# A minibinder against an Orbiliaceae metallopeptidase domain protein

A lone tryptophan, set in a loop, was the most distinctive residue of this site, which also held several arginines and tyrosines. The target was a peptidase metallopeptidase domain-containing protein from Orbiliaceae, possibly just one domain of it, and the binder had 70 residues.

Target sequence: MSNPRATYLQKKSPTLLCGGNRAHSYRLRYARRQEQEVDDLRDGITSWFTDRPIRWKLYNTIQGFEMSTMETIITKALNKWSAVSNLTFEKAAEGADRDDIELKIEVAGPDVLDPEFPAQSDGSWIAANASWGPGIASRWVPVEKTVYSGYVKFNNTSTGPNNWNVNQIHNVFLHEVGHALGLGHTLTKDAIMARTMAGGGGNVDLDLKPEDIMRIQKYYNYQPTETRRARRKRYM

Starting design: NEDQKEDIKDVKKIFNEQFDEQVEEVKKKNPDLSEEEFKEFVKEFAKQVEKNLKLKIEDLKEIFEKLEKQ

A model of the two together, with the target as the first chain:
């Protein structure tokens, strides 16, 4: 009696899940009556400014990765969004006041569980979460001086991925910062903004897909040539 | 279609509720704003929310069209 499947057992990489932001959930009656799957397809209600860089800071790292490695990965992913939009980013200056940092990037764990990252019974992991568009309850007007805030948080607790690699970090961050910029999920399964990331997210740094590009450009009203001229005209 | 119209109404309601919550939070966190500065903020934020609501309604209509073709 033999069991040849034991010799060829292939482990599926766990599916990576977005941690979801529930603040803007709503039900679509029409889709539910048509018995179609409905996901959190909606975008946020807020947009970032586009006439100056969004300042970001990484506050801690995933176990096993230096801060500088994480910052390189973050920069690479942010450049992919910048390349197709009028959004720009810069790493916050050393010593910058926390209230002056728009995009705050943090890591949960490893030693303390985070209630935003519950264990999944089906073998998947919630890899990270993010704000959905900026909060704009910061303290200052006029608009060009208003401090907007958003976040991305990785799950490095025991409920999340336990052997992160640089491609997974990049791909998870590329997805989550899409939320922080205001985008919701899409039903297009190979898009970066799809709800799940098959194959554990990684052996290659992924690129934005046509739907991701169309959605960010629509959300920010970006026309590549017109956007550059419009920005120059706003120097008044 | 009545269900589609109700979904659009629900999205508008959610956007209005979130608008009101953000406006109240700005007031609480910025007690030193003058009445004029606060009104200007509300005016500019309303423009942003109206733009994003219009985009969301367009997305919903595309979703509805895709579902009708099935």
């Amino acid at each position: 009696m033999s069991n040849p499947r034991a010799t060829y057992l292939q482990k599926k990489s766990p599916t990576l899940l977005c941690g979801g932001n529930r603040a803007h959930s709503y039900r679509l009656r029409y889709a539910r009556r048509q018995e179609q799957e409905v996901d959190d397809l909606r975008d946020g209600i807020t947009s970032w400014f586009t006439d100056r860089p969004i300042r970001w800071k990484l506050y801690n790292t995933i176990q096993g990765f230096e801060m500088s490695t994480m910052e390189t990965i973050i920069t690479k992913a942010l450049n992919k969004w910048s390349a197709v939009s009028n959004l720009t980013f810069e790493k916050a200056a050393e010593g910058a006041d926390r209230d002056d940092i728009e995009l705050k990037i943090e890591v949960a764990g490893p030693d303390v569980l985070d209630p935003e990252f519950p264990a999944q019974s089906d073998g998947s992991w919630i890899a990270a979460n993010a704000s959905w568009g900026p909060g704009i309850a910061s303290r200052w007007v006029p608009v060009e001086k208003t401090v907007y805030s958003g976040y991305v948080k990785f799950n490095n607790t025991s409920t999340g991925p336990n052997n992160w690699n640089v491609n997974q970090i990049h791909n998870v961050f590329l997805h989550e910062v899409g939320h922080a910029l205001g985008l919701g999920h899409t039903l297009t399964k190979d898009a970066i903004m799809a709800r799940t990331m098959a194959g554990g997210g990684g052996n290659v740094d992924l690129d934005l897909k046509p739907e991701d590009i169309m959605r960010i450009q629509k959300y920010y009203n970006y026309q590549p040539t017109e956007t550059r001229r419009a920005r120059r005209k706003r120097y008044m | 279609n009545e269900d589609q119209k109700e979904d659009i109404k629900d999205v508008k309601k959610i956007f209005n509720e979130q608008f009101d919550e953000q406006v109240e939070e700005v007031k609480k966190k910025n007690p030193d704003l003058s009445e004029e500065e606060f009104k200007e903020f509300v005016k500019e934020f309303a423009k942003q929310v109206e733009k994003n609501l219009k985009l969301k309604i367009e997305d919903l209509k595309e979703i509805f069209e895709k579902l009708e073709k099935q």

All structures and effects described here came from computation, and none was measured. Each mutant was built from the best design so far, called the baseline, and compared with it.

## Helix 2 and the surface opposite

Relative to the starting design, K56Q was predicted to favor complex formation. The starting design could not be placed reliably on the target. In the mutant, Gln56 on the binder's second helix lay against target Arg42 and Asp43 and hydrogen-bonded to the Asp43 backbone. A neutral amide probably suited this spot because it could form that bond without bringing a positive charge next to an arginine. This mutant became the baseline.

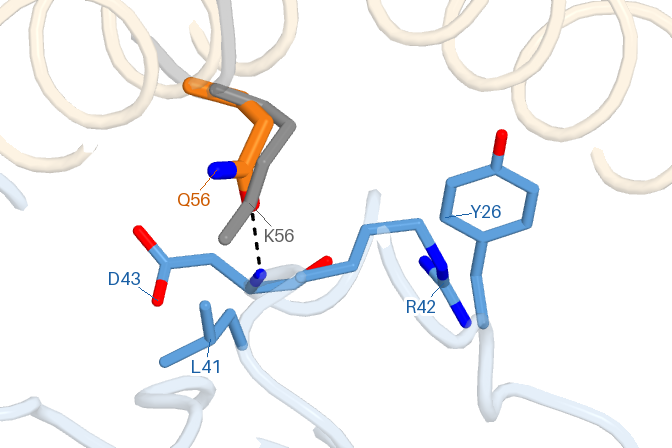
K56Q is shown with the old side chain in gray, the new one in orange, and target Tyr26, Leu41, Arg42 and Asp43 in blue. Dashes in these pictures mark polar contacts in a single prediction; the text goes by what most predictions agree on, which may be fewer bonds.

Modelled engagement of the target by the L55K and F64Y mutant waned sharply. On helix 2 of the baseline, Leu55 had rested against target Lys218 and Tyr219, and Phe64 against target Tyr30. The mutant had no dependable binding arrangement. A lysine facing Lys218 may have been repelled, or the added hydroxyl at position 64 may have fitted poorly, but the two effects could not be separated. Neither replacement was kept.

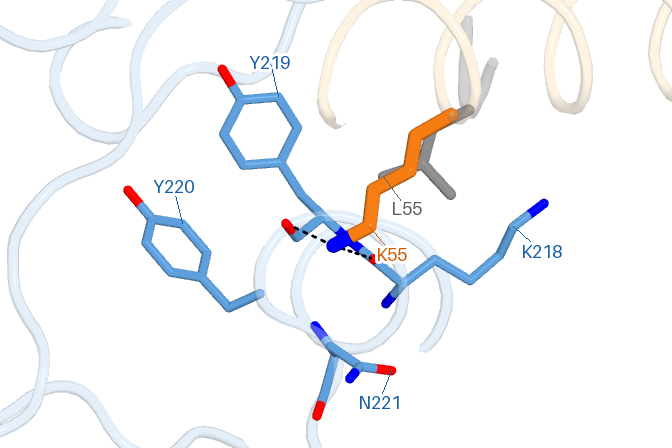
L55K is shown beside target Lys218, Tyr219, Tyr220 and Asn221.

Our calculations indicated that Q4M with L55I strongly disfavored complex formation. Gln4, near the start of binder helix 1, had touched target Tyr30, while binder Leu55 had met target Lys218 and Tyr219. Again no trustworthy complex emerged. Isoleucine is as hydrophobic as leucine but branches closer to the backbone, so shape may have mattered at position 55. The loss of Gln4 could also have been responsible, and the baseline stayed as it was.

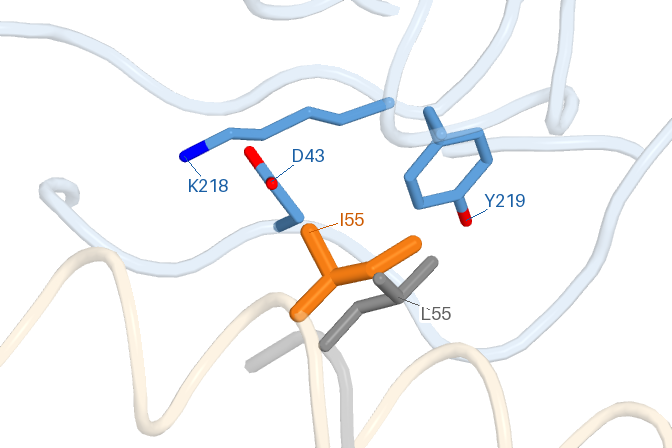
L55I is shown with target Asp43, Lys218 and Tyr219.

## The target's tryptophan loop and its neighbors

Put simply, Q22L with N30F was expected to make the binder stick more tightly. On helix 1, Gln22 had touched target Ile136 and hydrogen-bonded to its backbone. Leu22 gave up that bond but reached both Ile45 and Ile136 of the target. In the loop between the binder's helices, Asn30 had made no lasting contact, whereas Phe30 settled against target Ile136, Ser138, Arg139 and Trp140.

Both replacements plausibly helped by covering nonpolar surface, though neither was tested alone. Elsewhere, binder Phe45 and Gln48 picked up contacts with target Tyr148, and binder Lys51 bonded to target Ser47, while binder Asp7 and Asp10 lost their hold on target Tyr26. Both replacements entered the baseline.

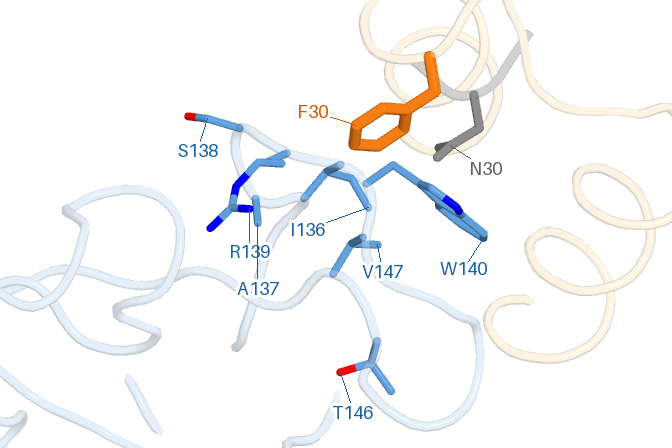
N30F is shown against target Ile136, Ser138, Arg139, Trp140 and Val147.

Compared with this baseline, Q48N seemed in the predictions to disfavor complex formation. Gln48 on binder helix 2 had hydrogen-bonded to target Tyr148 and the backbone of target Ser47. The shorter Asn48 kept those bonds, bonded further to Ser47 and touched target Thr46. Small gains appeared along the helix, but binder Val49 lost target Ile45, and binder Lys51 lost its bond to the backbone of target Tyr219. These mixed changes did not clearly explain the result, and the mutant was set aside.

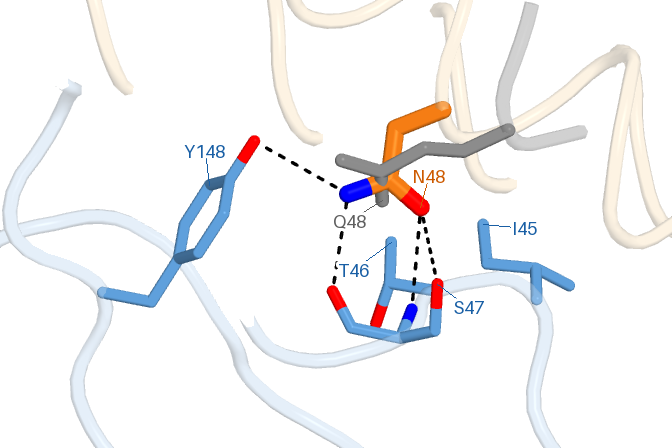
Q48N is shown with target Ile45, Thr46, Ser47 and Tyr148.

## The middle of the interface

Predicted engagement by the I14D and F45L mutant intensified. Ile14 on binder helix 1 had leaned on target Tyr26. Asp14 kept that contact and added a salt bridge to target Arg42. On helix 2, Phe45 had lain against target Thr46 and Tyr148, which the smaller Leu45 only grazed. Binder Gln48 lost its bond to Tyr148, and binder Glu58 its salt bridge to target Lys218. The new charge pair may have outweighed these losses, although this mutant did not isolate it. Both replacements were carried forward.

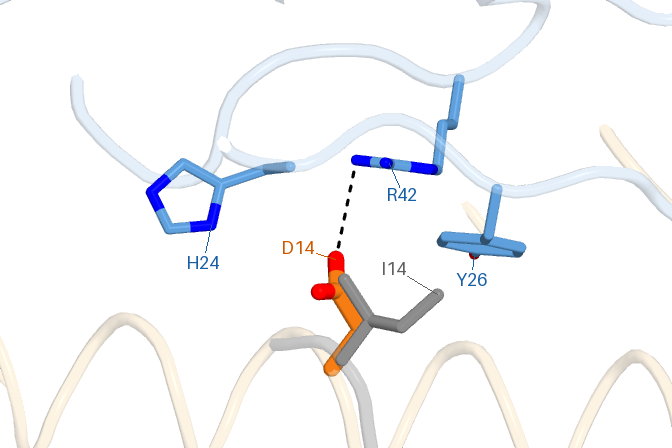
I14D is shown near target His24, Tyr26 and Arg42.

The calculations showed N52L with L67F to be highly unfavorable for complex formation. Asn52, midway along binder helix 2, had nestled against target Ile45 and Tyr219, with hydrogen bonds to the Ile45 backbone and to target Ser47 and Tyr219. Leu67, near the end of that helix, had fitted against target Tyr30, Ala31 and Gln36. The mutant could not be positioned with any certainty. A leucine side chain cannot make the bonds of Asn52, and phenylalanine may have been too bulky at position 67, so either could have been the cause. Both were dropped.

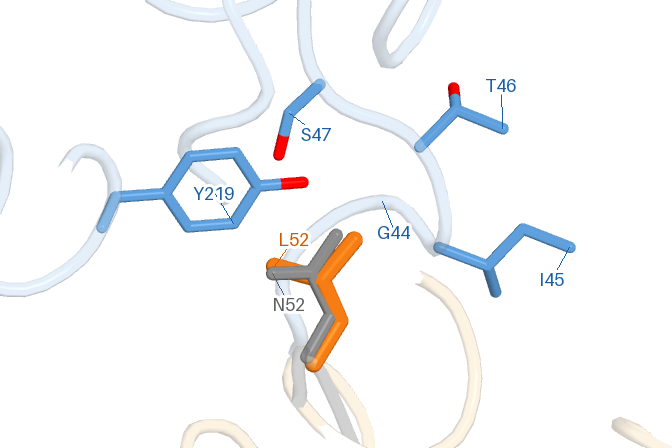
N52L, laid onto the earlier design's pose, is shown with target Ile45, Thr46, Ser47 and Tyr219.

In plain terms, Q48N with D59N gave a tighter predicted hold on the target. Binder Gln48 had by now retained only its bond to the backbone of target Ser47. Asn48 kept it, touched target Thr46 and regained the bond to target Tyr148. Further along helix 2, Asp59 had formed a salt bridge with target Lys218 but sat close to the like charge of target Asp43. Neutral Asn59 hydrogen-bonded to both. Binder Asn52 also reached Thr46, while binder Lys51 lost its bond to the backbone of target Tyr219.

Since Q48N alone had been unfavorable, relief of repulsion at position 59 was an attractive explanation. The baseline had changed in between, however, so Asn48 may also have helped in its new setting. Both replacements joined the baseline.

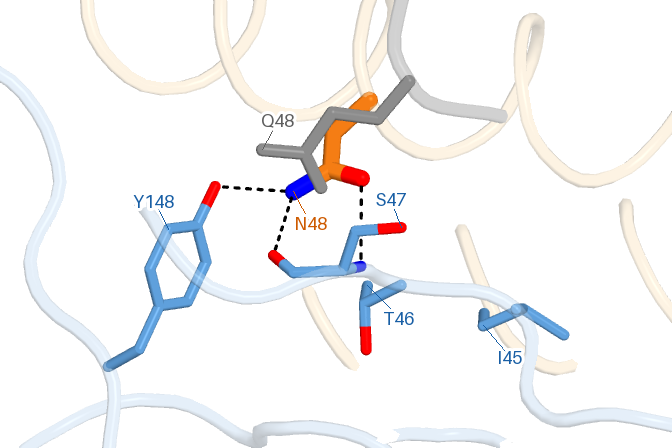
Q48N is shown among target Ile45, Thr46, Ser47 and Tyr148.

Against the updated baseline, E6K with L45E was computed to disfavor complex formation heavily. Glu6 on binder helix 1 had lain along target Arg29, and binder Leu45 had brushed target Thr46, Ile136, Thr146 and Tyr148. No reliable pose was found for the mutant. Lysine may have been repelled by Arg29, and glutamate may have been costly to shield from water among uncharged neighbors. Neither replacement was retained.

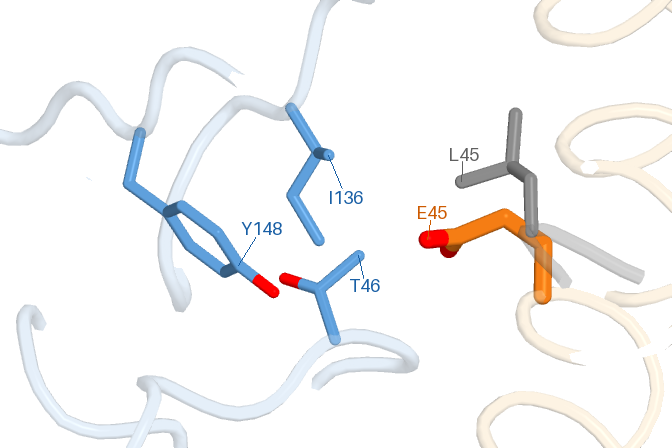
L45E is shown with target Thr46, Ile136 and Tyr148.

## Helix 1 and the binder's connecting loop

Computed engagement by the D14P mutant fell steeply. Binder Asp14 had touched target Tyr26 and paired with target Arg42, and with proline there the binder had no convincing placement. Proline removes the charge and also lacks the backbone amide hydrogen that a helix needs, so it probably disturbed helix 1 as well. The baseline kept Asp14.

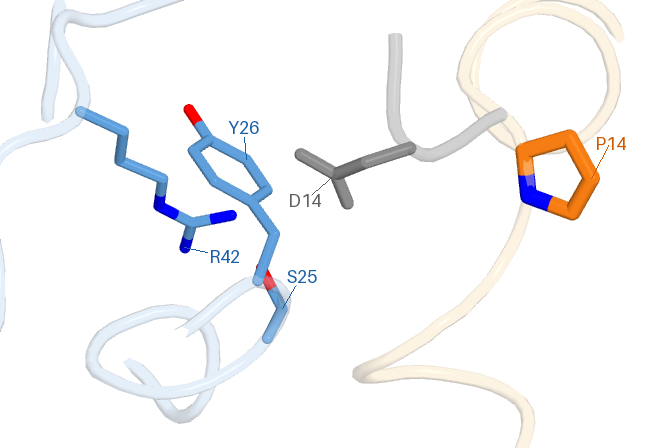
D14P, laid onto the earlier design's pose, is shown with target Ser25, Tyr26 and Arg42.

Our calculations indicated that D14K with F30L disfavored complex formation. Binder Lys14 lost the aspartate's contact with target Tyr26 and its salt bridge, and only skimmed the like-charged target Arg42. Binder Leu30 still met target Ser138, Arg139 and Trp140, but no longer reached Ile136 and Val147 as phenylalanine had. Charge reversal and reduced nonpolar coverage could both have contributed, and the mutant was not kept.

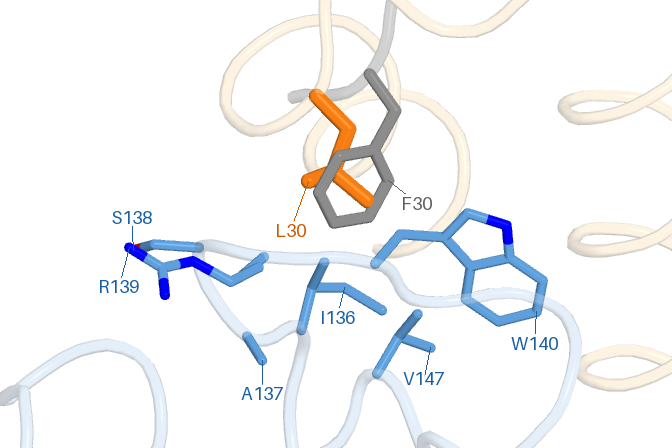
F30L is shown against target Ile136, Ser138, Arg139, Trp140 and Val147.

Put simply, D3K with E25L was predicted to make the binder stick far less tightly. At the start of helix 1, Asp3 had sat against target Arg29, Tyr30 and Arg33, forming a salt bridge with Arg33. Toward the other end, binder Glu25 had touched target Ile136. The mutant gave no credible complex. A lysine among arginines was the more obvious chemical problem, but a contribution from Leu25 could not be excluded. The baseline was unchanged.

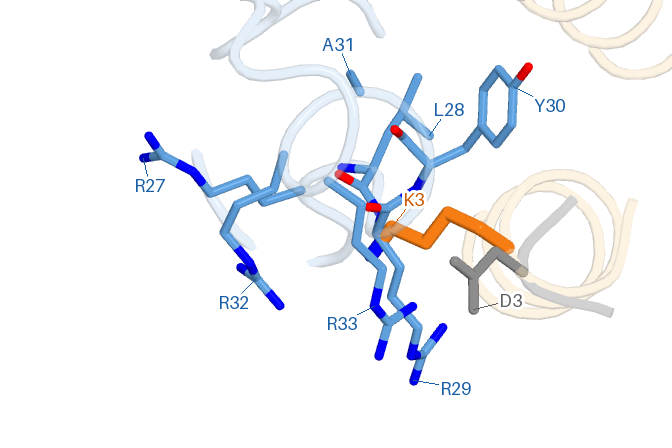
D3K, laid onto the earlier design's pose, is shown with target Arg29, Tyr30, Arg33 and their neighbors.

Relative to the baseline, D14A appeared to disfavor the modelled complex. Binder Ala14 still touched target Tyr26 but could not pair with target Arg42. New contacts from binder Gln56 to target Tyr26 and from binder Leu67 to target Gln34 did not make up the difference. Because alanine suits helices well, this single replacement pointed to the salt bridge as the useful feature of Asp14, which stayed in place.

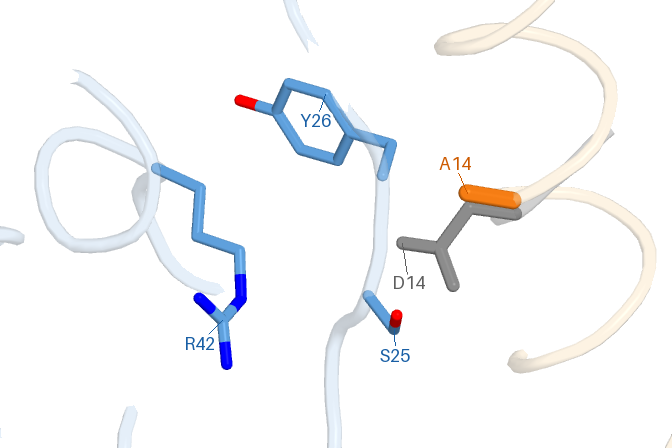
D14A is shown with target Ser25, Tyr26 and Arg42.

Predicted engagement by the E25Q mutant persisted essentially unchanged. Binder Glu25 had rested on target Ile136, which Gln25 touched only lightly, and binder Phe41 lost its contact with target Thr146. The glutamate had formed no salt bridge with the target, which may explain why its charge was dispensable. The replacement was not adopted.

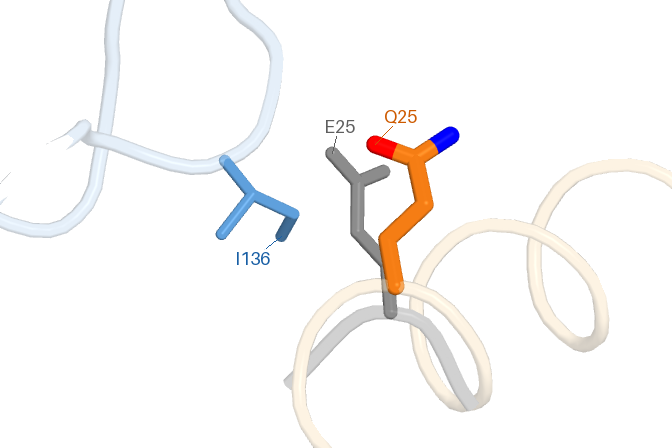
E25Q is shown beside target Ile136.

By our calculations, Q4E with F30N worked against complex formation. Binder Gln4 had touched target Tyr30, whereas Glu4 found no consistent partner. Binder Asn30 stayed against target Arg139 and Trp140 and bonded to the Trp140 backbone, but lost the phenylalanine's contacts with target Ile136, Ser138 and Val147. Binder Asn1 and Asp3 also came away from Tyr30, and binder Leu67 from target Ala31. The new hydrogen bond apparently did not repay the lost packing, though the cost could not be assigned to either replacement. Neither was kept.

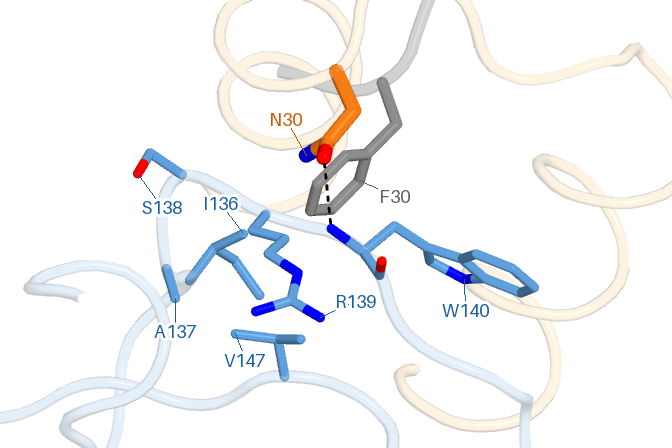
F30N is shown with target Ile136, Ser138, Arg139, Trp140 and Val147.

## The whole interface

The best design was the baseline established by Q48N with D59N. It carried I14D, Q22L, N30F, F45L, Q48N, K56Q and D59N, and was predicted to engage the target far better than the starting design, in a well-defined pose.

Final design: NEDQKEDIKDVKKDFNEQFDELVEEVKKKFPDLSEEEFKEFVKELAKNVEKNLKLQIENLKEIFEKLEKQ

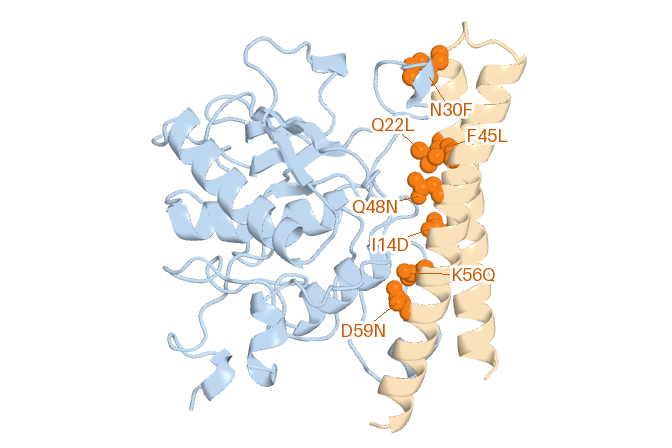
The whole final complex is shown with the target in pale blue, the binder in pale orange and the side chains that differ from the start as orange spheres.

Along binder helix 1, the predictions favored acidic side chains facing the target's arginines: Asp3 with Arg33, Asp7 and Asp10 with Arg29, and Asp14 with Arg42. Of these, only Asp14 was supported by single replacements. Toward the connecting loop, the favored designs carried hydrophobic side chains, with binder Leu22 against target Ile45 and Ile136, and the ring of binder Phe30 spanning target Ile136, Trp140 and Val147.

Along helix 2, the predictions favored neutral amides for hydrogen bonding. Binder Asn48 and Asn52 served the patch formed by target Ser47, Tyr148 and Tyr219, though the preference at position 48 depended on context. Binder Gln56 and Asn59 both bonded to target Asp43, and Asn59 also to target Lys218. Binder Leu55 supplied packing beside these bonds, while binder Gln4, Phe64 and Leu67 gathered around target Tyr30.

The predictions argued most directly against proline or alanine at binder position 14 and lysine at 56. With less certainty, because they came in pairs, the things to avoid included lysine opposite positive target residues (binder positions 3, 6, 14 and 55), a negative charge at 45, a smaller side chain at 30, and loss of the amide at 52.